# Interface replacements in an antibody Fv designed against a DUF2190 protein

The starting antibody Fv covered a surface of loops, short helical segments and strands on a DUF2190 domain-containing protein from a marine sediment metagenome. All structures and binding changes were computed, not measured.

Target: MAKNFEQVGNTLTVAESTLTHIDSGDGLVNSGEPCTFGAGDQFAGIAQIDAVATTTQIPVLRKGVHRLAVTGRDQVPADSAVAVGDALYIDVPEGQINKDGTLGVLLGYALGTVGAGLTATIPVMMKDG

Starting Fv: VH: EVQLVQSGAEVKKPGASVKVSCKASGYTFTNYMVYWVRQAPGQGLEWIGEIYPPKNYINFNEKFKSRATLTVDTSTSTAYLELSSLRSEDTAVYYCARGVGMAYWGQGTLVTVSS VL: DIQMTQSPSSLSASVGDRVTITCKASQNISSWVAWFQQKPGKAPKGLIRSANILRSGVPSRFSGSGSGTDFTLTISSLQPEDFATYYCQQSYNRDYTFGQGTKVEIK

Here is the predicted structure of the unmutated complex.
């Protein structure tokens, strides 16, 4: 490998203190939870472990297809059905993956459908492949 | 642990302004929505507005939009609500809260407006 | 403006009772309802979001249900620490309104 290689980029180990994540109800990062990091929230991925109070580093998977809870919501109108290929965002204020690109950070693209105002688990192709 | 510590009680005359602070600790302040809610004595809860620093987003209850200002100071992890042109009906406990969905609340700041 | 109407406005109950509080929205708001508990002199505490999702650290005796316009908070077996005022809140279109509150008192 070239001397400037550090790691394969599919999964990044990220300081827990730098993550923004959808709160699953306990305030700590949990495995399977969408999260963002970096200036301007340039990166998105899926946390791979549950954090505890002493956890400092979180492996974040940035690629692949993940089955995630997705809500058929946009900013206006609030209820908006998800179609295959729709852009999906991590909406931290609402604690959701939804269509709201105004407040959300791009996560990926829908590979399933969700009815307007409903929440369903569907496959999501991550934006980075 | 997430903590929101607010400034102390204020007594104001009608027509004055008040600025309530909300100092955050235990989380990355700039990554979450901050909400402001008030409660008049013996009354229910009333949403004032919200500020989301990552997107430079501020949204108000229309009732307060002309009189309320929301700001943040990221260097001190402090959010501020300023309410101008105070009236006696603005007497209330003012709360800050942090998203997701107002999960965590400050202790409240009593603002009394009396002639 | 979306109005939330709670009922009853107050109730008296004994430890161990099943308590049900209802909230009716003035329009269809899907599942965009949260429930809060407030004890005298204290800030509110979140119990439930998205109509039926229990927040972390909230006892399992609390549950929420409903969609559309009619929503319910249930306490399956009332405990001494549950005597408080409860508020529903809608968050449809990021325009937040609270119900007027339901005070739960000891009988």

Numbering runs sequentially along each chain, not by an antibody scheme. Each mutant was built on, and compared with, the incumbent, the best design up to that point.

## Heavy-chain Y35H + V100F + light-chain W32D

Heavy-chain Y35 grazed target P93, heavy-chain V100 lay against target E94 and G95, and light-chain W32 covered target T71, R73 and Q96. The replacements rendered the Fv far less potent in predicted binding. No reliable complex emerged, so the loss could not be traced to any one of them.

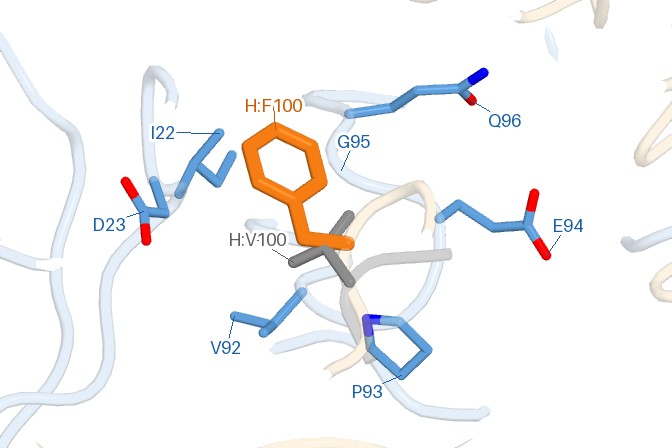
Heavy-chain V100F near target P93, E94 and G95, with the old side chain gray, the new one orange and target residues blue. Only one of the repeated predictions is pictured each time, with dashes for its possible hydrogen bonds; the text follows the consensus of the predictions, so the two can differ.

## Heavy-chain Y57S + light-chain Y92K + N93D

Heavy-chain Y57 rested on target L103. Light-chain Y92 contacted target A78 and D79, while light-chain N93 hydrogen-bonded to the A78 backbone. In this Fv, the combination sharply reduced predicted binding. The pose became uncertain, perhaps through loss of aromatic packing.

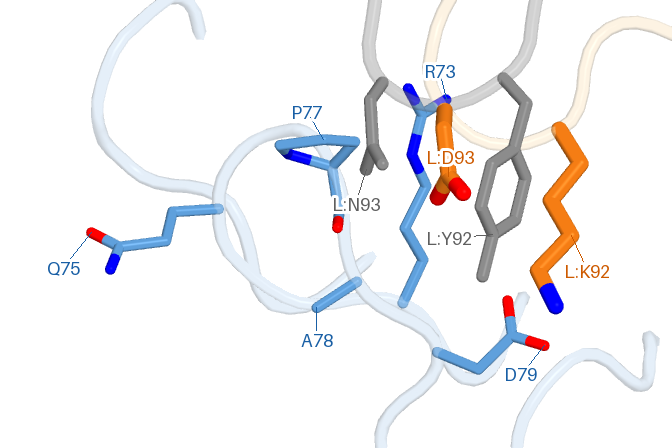
Light-chain Y92K + N93D near target R73, A78 and D79.

## Heavy-chain Y57G

This replacement removed only the CDR-H2 ring lying on target L103. Were the Fv to adopt it, the expected result would be a large loss of binding. Again no dependable pose formed. Like the serine-containing mutant, this suggested that the exposed leucine needed a sizeable side chain over it.

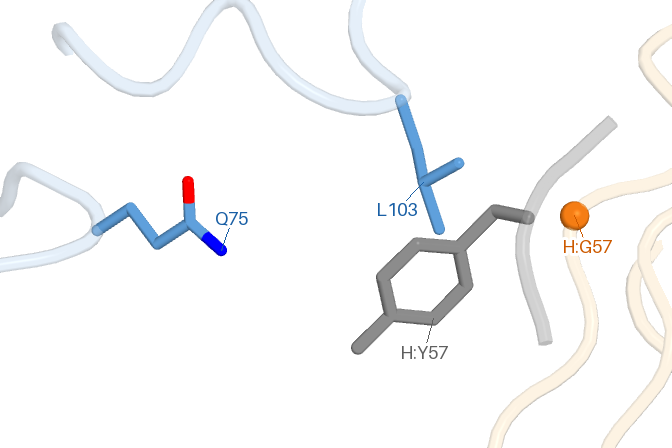
Heavy-chain Y57G with target Q75 and L103.

## Heavy-chain F29K

Heavy-chain F29, in CDR-H1, had no consistent target contact. Introduced there, lysine was a predicted improvement, and the mutant became the incumbent. The lysine formed a salt bridge with target E16, packed against E16 and S17, and hydrogen-bonded to H21 and the E16 and L19 backbones. A flexible, positively charged side chain suited this acidic, polar site, apparently outweighing the lost bond between heavy-chain T28 and target S17.

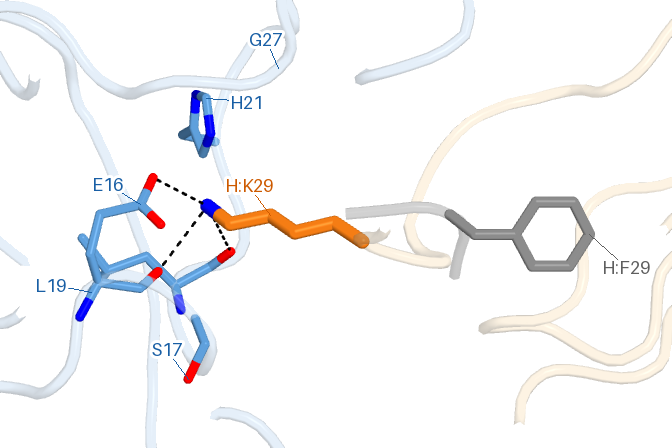
Heavy-chain F29K among target E16, S17, L19 and H21, with the old binder laid onto the new pose.

## Heavy-chain P54K

Heavy-chain P54, in CDR-H2, did not steadily engage the target. Judged by the prediction, P54K was a non-event for binding, and the incumbent stood. The lysine formed a salt bridge with target D41, but that pairing may only have repaid the cost of displacing water from the charges.

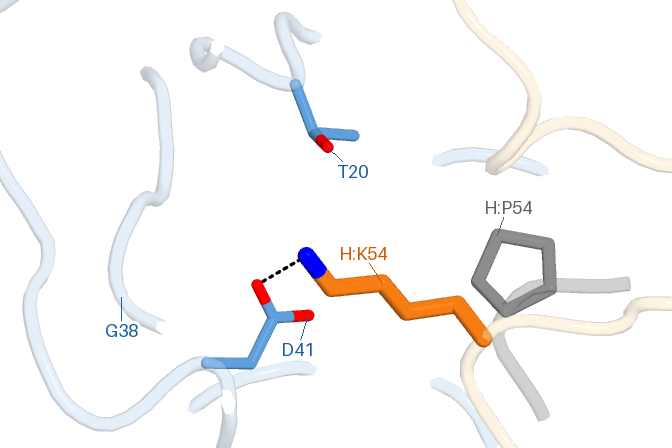
Heavy-chain P54K with target T20, G38 and D41.

## Heavy-chain K29I + V100P + light-chain S31R

Heavy-chain K29 held the target E16 site, heavy-chain V100 touched target E94 and G95, and light-chain S31 had no regular partner. The mutant was predicted to bind on par with the incumbent and was not kept.

Isoleucine gave up the lysine's contacts, proline retained target G95, and arginine only brushed the surface. Heavy-chain T28 regained its bond to target S17, however, and heavy-chain R98 paired with target D23, which may have compensated.

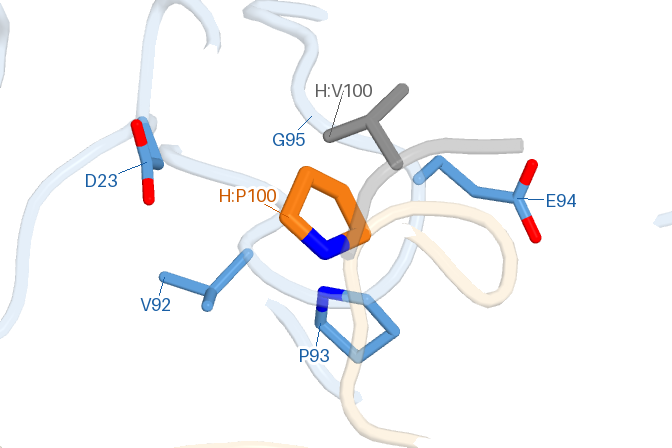
Heavy-chain V100P near target D23, E94 and G95.

## Heavy-chain K29N + N31F + M33I

Besides the lysine paired with target E16, this mutant replaced heavy-chain N31, which skimmed target T20 and V92, and heavy-chain M33, which sat on target P93. It rendered the Fv much weaker in modelled binding. Isoleucine still met P93, but asparagine made only glancing contacts and phenylalanine found no stable partner. Uncompensated loss of the lysine's interactions probably contributed.

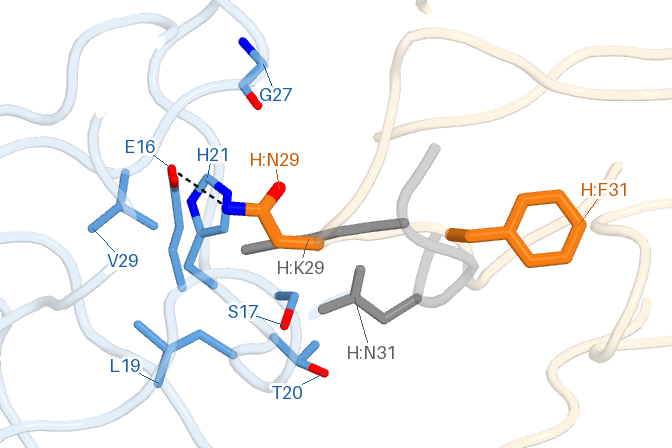
Heavy-chain K29N + N31F near target E16, S17, T20 and H21.

## Light-chain R94Y

Light-chain R94, in CDR-L3, formed salt bridges with target D91, E94 and D100. In this Fv, tyrosine reduced computed binding. Its ring settled against target V76, which apparently could not substitute for a positive charge facing the acidic cluster.

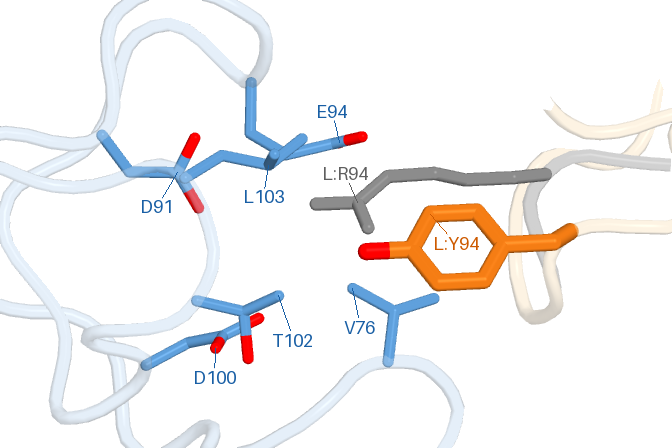
Light-chain R94Y with target V76, D91, E94 and D100.

## Heavy-chain N31Y + light-chain N93W + R94P

Heavy-chain N31 lightly touched target T20 and V92, light-chain N93 now lacked a steady contact, and light-chain R94 bridged the acidic cluster. Adopting these replacements was predicted to cost binding. Tyrosine hydrogen-bonded to target D23, tryptophan covered target V76 and P77, and proline also met V76. As before, new packing seemed a poor exchange for the arginine's salt bridges.

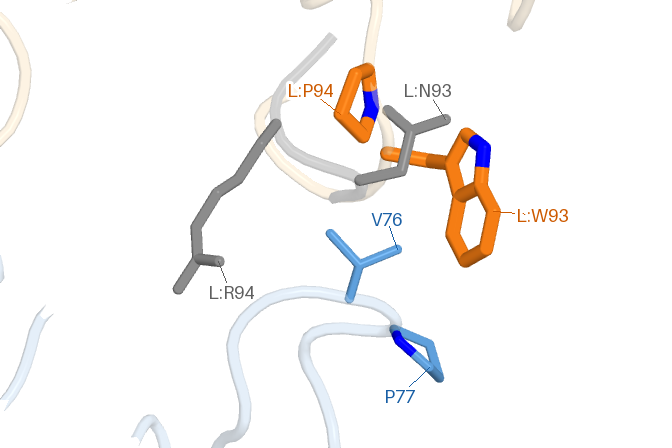
Light-chain N93W + R94P at target V76 and P77, with the old binder laid onto the new pose.

## Heavy-chain P54K + light-chain W32Y + S91R

Light-chain W32 lay against target R73 and E94, whereas heavy-chain P54 and light-chain S91 made no lasting contact. Introduced together, the replacements improved predicted binding, and all three joined heavy-chain F29K in the new incumbent.

The tyrosine packed against target T71, R73 and D79 and hydrogen-bonded to D79. The arginine formed a salt bridge with target E94, which light-chain R94 relinquished, and its backbone bonded to target R73. The lysine bonded to the target G38 backbone and touched A39 and D41. Because heavy-chain P54K alone had been neutral, the light-chain pair plausibly mattered, although neither replacement was isolated.

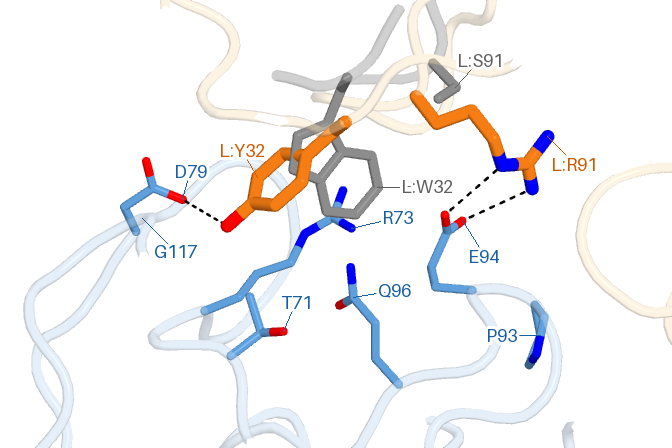
Light-chain W32Y + S91R with target T71, R73, D79 and E94.

## Heavy-chain G101M

Heavy-chain G101, in CDR-H3, shared a backbone-to-backbone hydrogen bond with target P93. On the computed evidence, methionine made little difference to binding, and it was not retained. The bond survived, and added packing against target E94 seemed to contribute little.

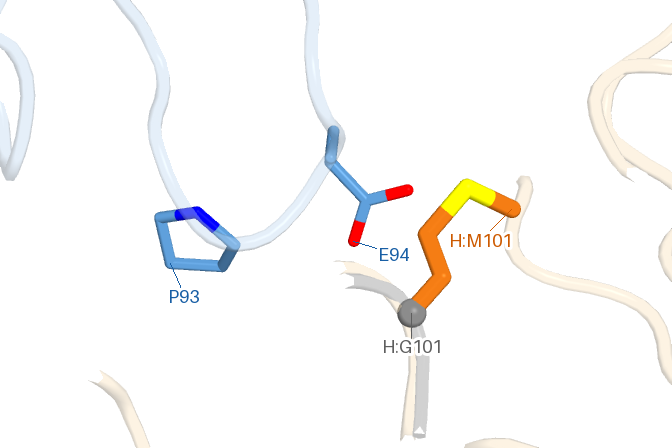
Heavy-chain G101M beside target P93 and E94.

## Heavy-chain K29Y + light-chain S30G + Y96K

Heavy-chain K29 engaged target E16, S17, L19 and G27. Light-chain S30 hydrogen-bonded to target D79 and touched G117, and light-chain Y96 grazed target E94. The mutant was predicted to be a poorer binder than the incumbent. Neither the new tyrosine nor the new lysine held the target, and glycine lost the D79 bond. Polar losses on either chain could have been responsible.

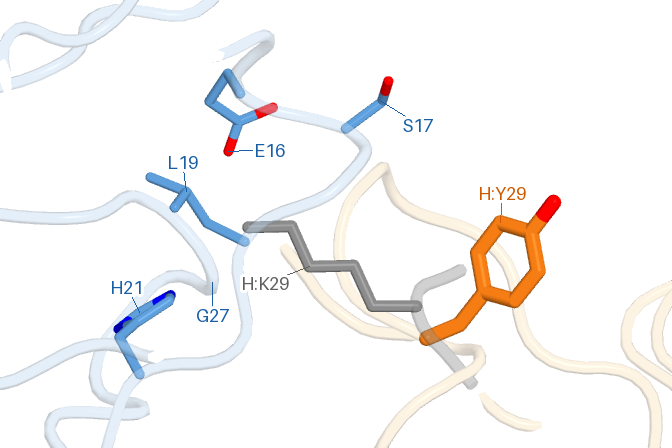
Heavy-chain K29Y near target E16, S17, L19 and G27.

## Heavy-chain G101D + A103P + light-chain Y92H

Heavy-chain G101 and light-chain Y92 bonded through their backbones to target P93 and R73, respectively, while heavy-chain A103 had no stable contact. The replacements rendered the Fv less potent in predicted binding. Those bonds disappeared, histidine lay against target A78, and proline remained unengaged. The aspartate sat close to target E94, making charge repulsion a plausible contributor.

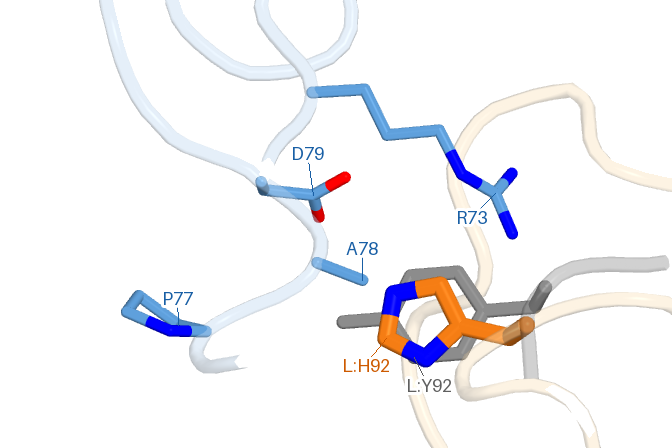
Light-chain Y92H with target R73, A78 and D79.

## Heavy-chain N31V + Y32R + light-chain S31P

Heavy-chain N31 now touched target T20 and bonded to D41. Heavy-chain Y32 covered target T20 and V92 and bonded to the H21 backbone, while light-chain S31 had no steady partner. In this Fv, the combination greatly reduced modelled binding.

Arginine bonded to target T18 and T20 and paired with D41, but valine disengaged and proline only skimmed target G117. Heavy-chain K55 lost its own D41 salt bridge, and light-chain S30 its bond to target D79. The new interactions thus seemed to come at the expense of existing ones.

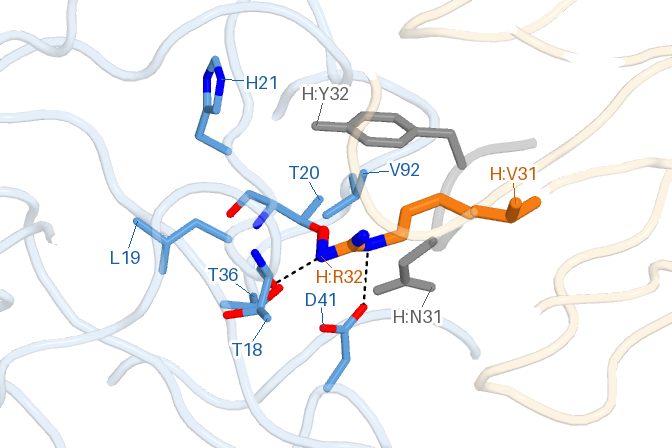
Heavy-chain N31V + Y32R near target T18, T20, D41 and V92.

## Heavy-chain V100H

In the incumbent, heavy-chain V100 packed against target I22. Taking on histidine was expected to weaken binding. It contacted target D23, S24, E94 and G95, but heavy-chain N31 lost its bond to target D41, and light-chain R49 its bond to target G95. The larger, polar ring may have disturbed the surrounding fit.

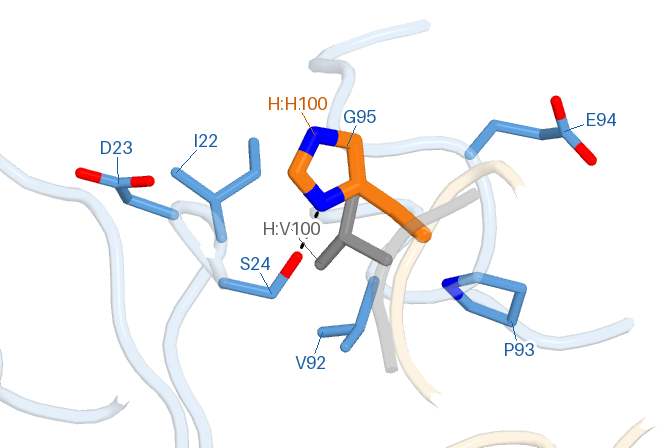
Heavy-chain V100H among target I22, D23, S24, E94 and G95.

## The resulting design and the target's preferences

The best design carried heavy-chain F29K + P54K and light-chain W32Y + S91R. It was predicted to bind far better than the starting Fv, with a confidently modelled interface.

Final Fv: VH: EVQLVQSGAEVKKPGASVKVSCKASGYTKTNYMVYWVRQAPGQGLEWIGEIYPKKNYINFNEKFKSRATLTVDTSTSTAYLELSSLRSEDTAVYYCARGVGMAYWGQGTLVTVSS VL: DIQMTQSPSSLSASVGDRVTITCKASQNISSYVAWFQQKPGKAPKGLIRSANILRSGVPSRFSGSGSGTDFTLTISSLQPEDFATYYCQQRYNRDYTFGQGTKVEIK

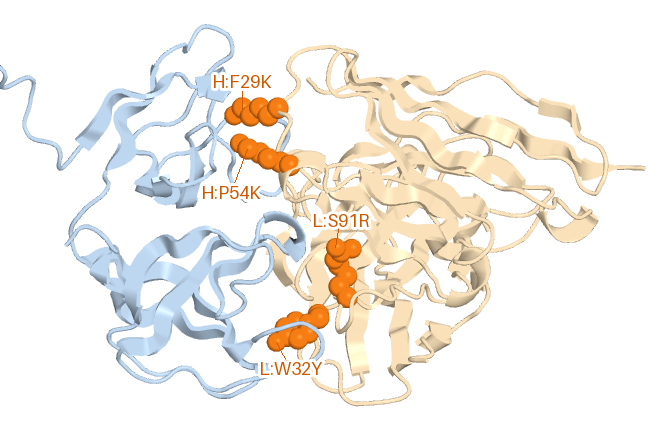
The final complex, with the target pale blue, the binder pale orange and side chains that differ from the start as orange spheres.

The predictions favored long, positively charged side chains facing the target's acids: heavy-chain K29 at E16, light-chain R91 at E94 and light-chain R94 at D100. They also favored aromatic cover, most clearly heavy-chain Y57 on target L103. Support for heavy-chain Y32 on target T20 and V92, light-chain Y32 on target R73 and D79, and light-chain R91 came only from combined replacements. In CDR-H3, a compact nonpolar residue suited heavy-chain position 100, and position 101 accepted glycine or methionine, both preserving the backbone bond to target P93.

The predictions disfavored shrinking heavy-chain Y57, trading the charge of light-chain R94 for packing, enlarging heavy-chain V100 and, less certainly, placing an acid beside target E94. Additional contacts, even a salt bridge, did not by themselves ensure better predicted binding.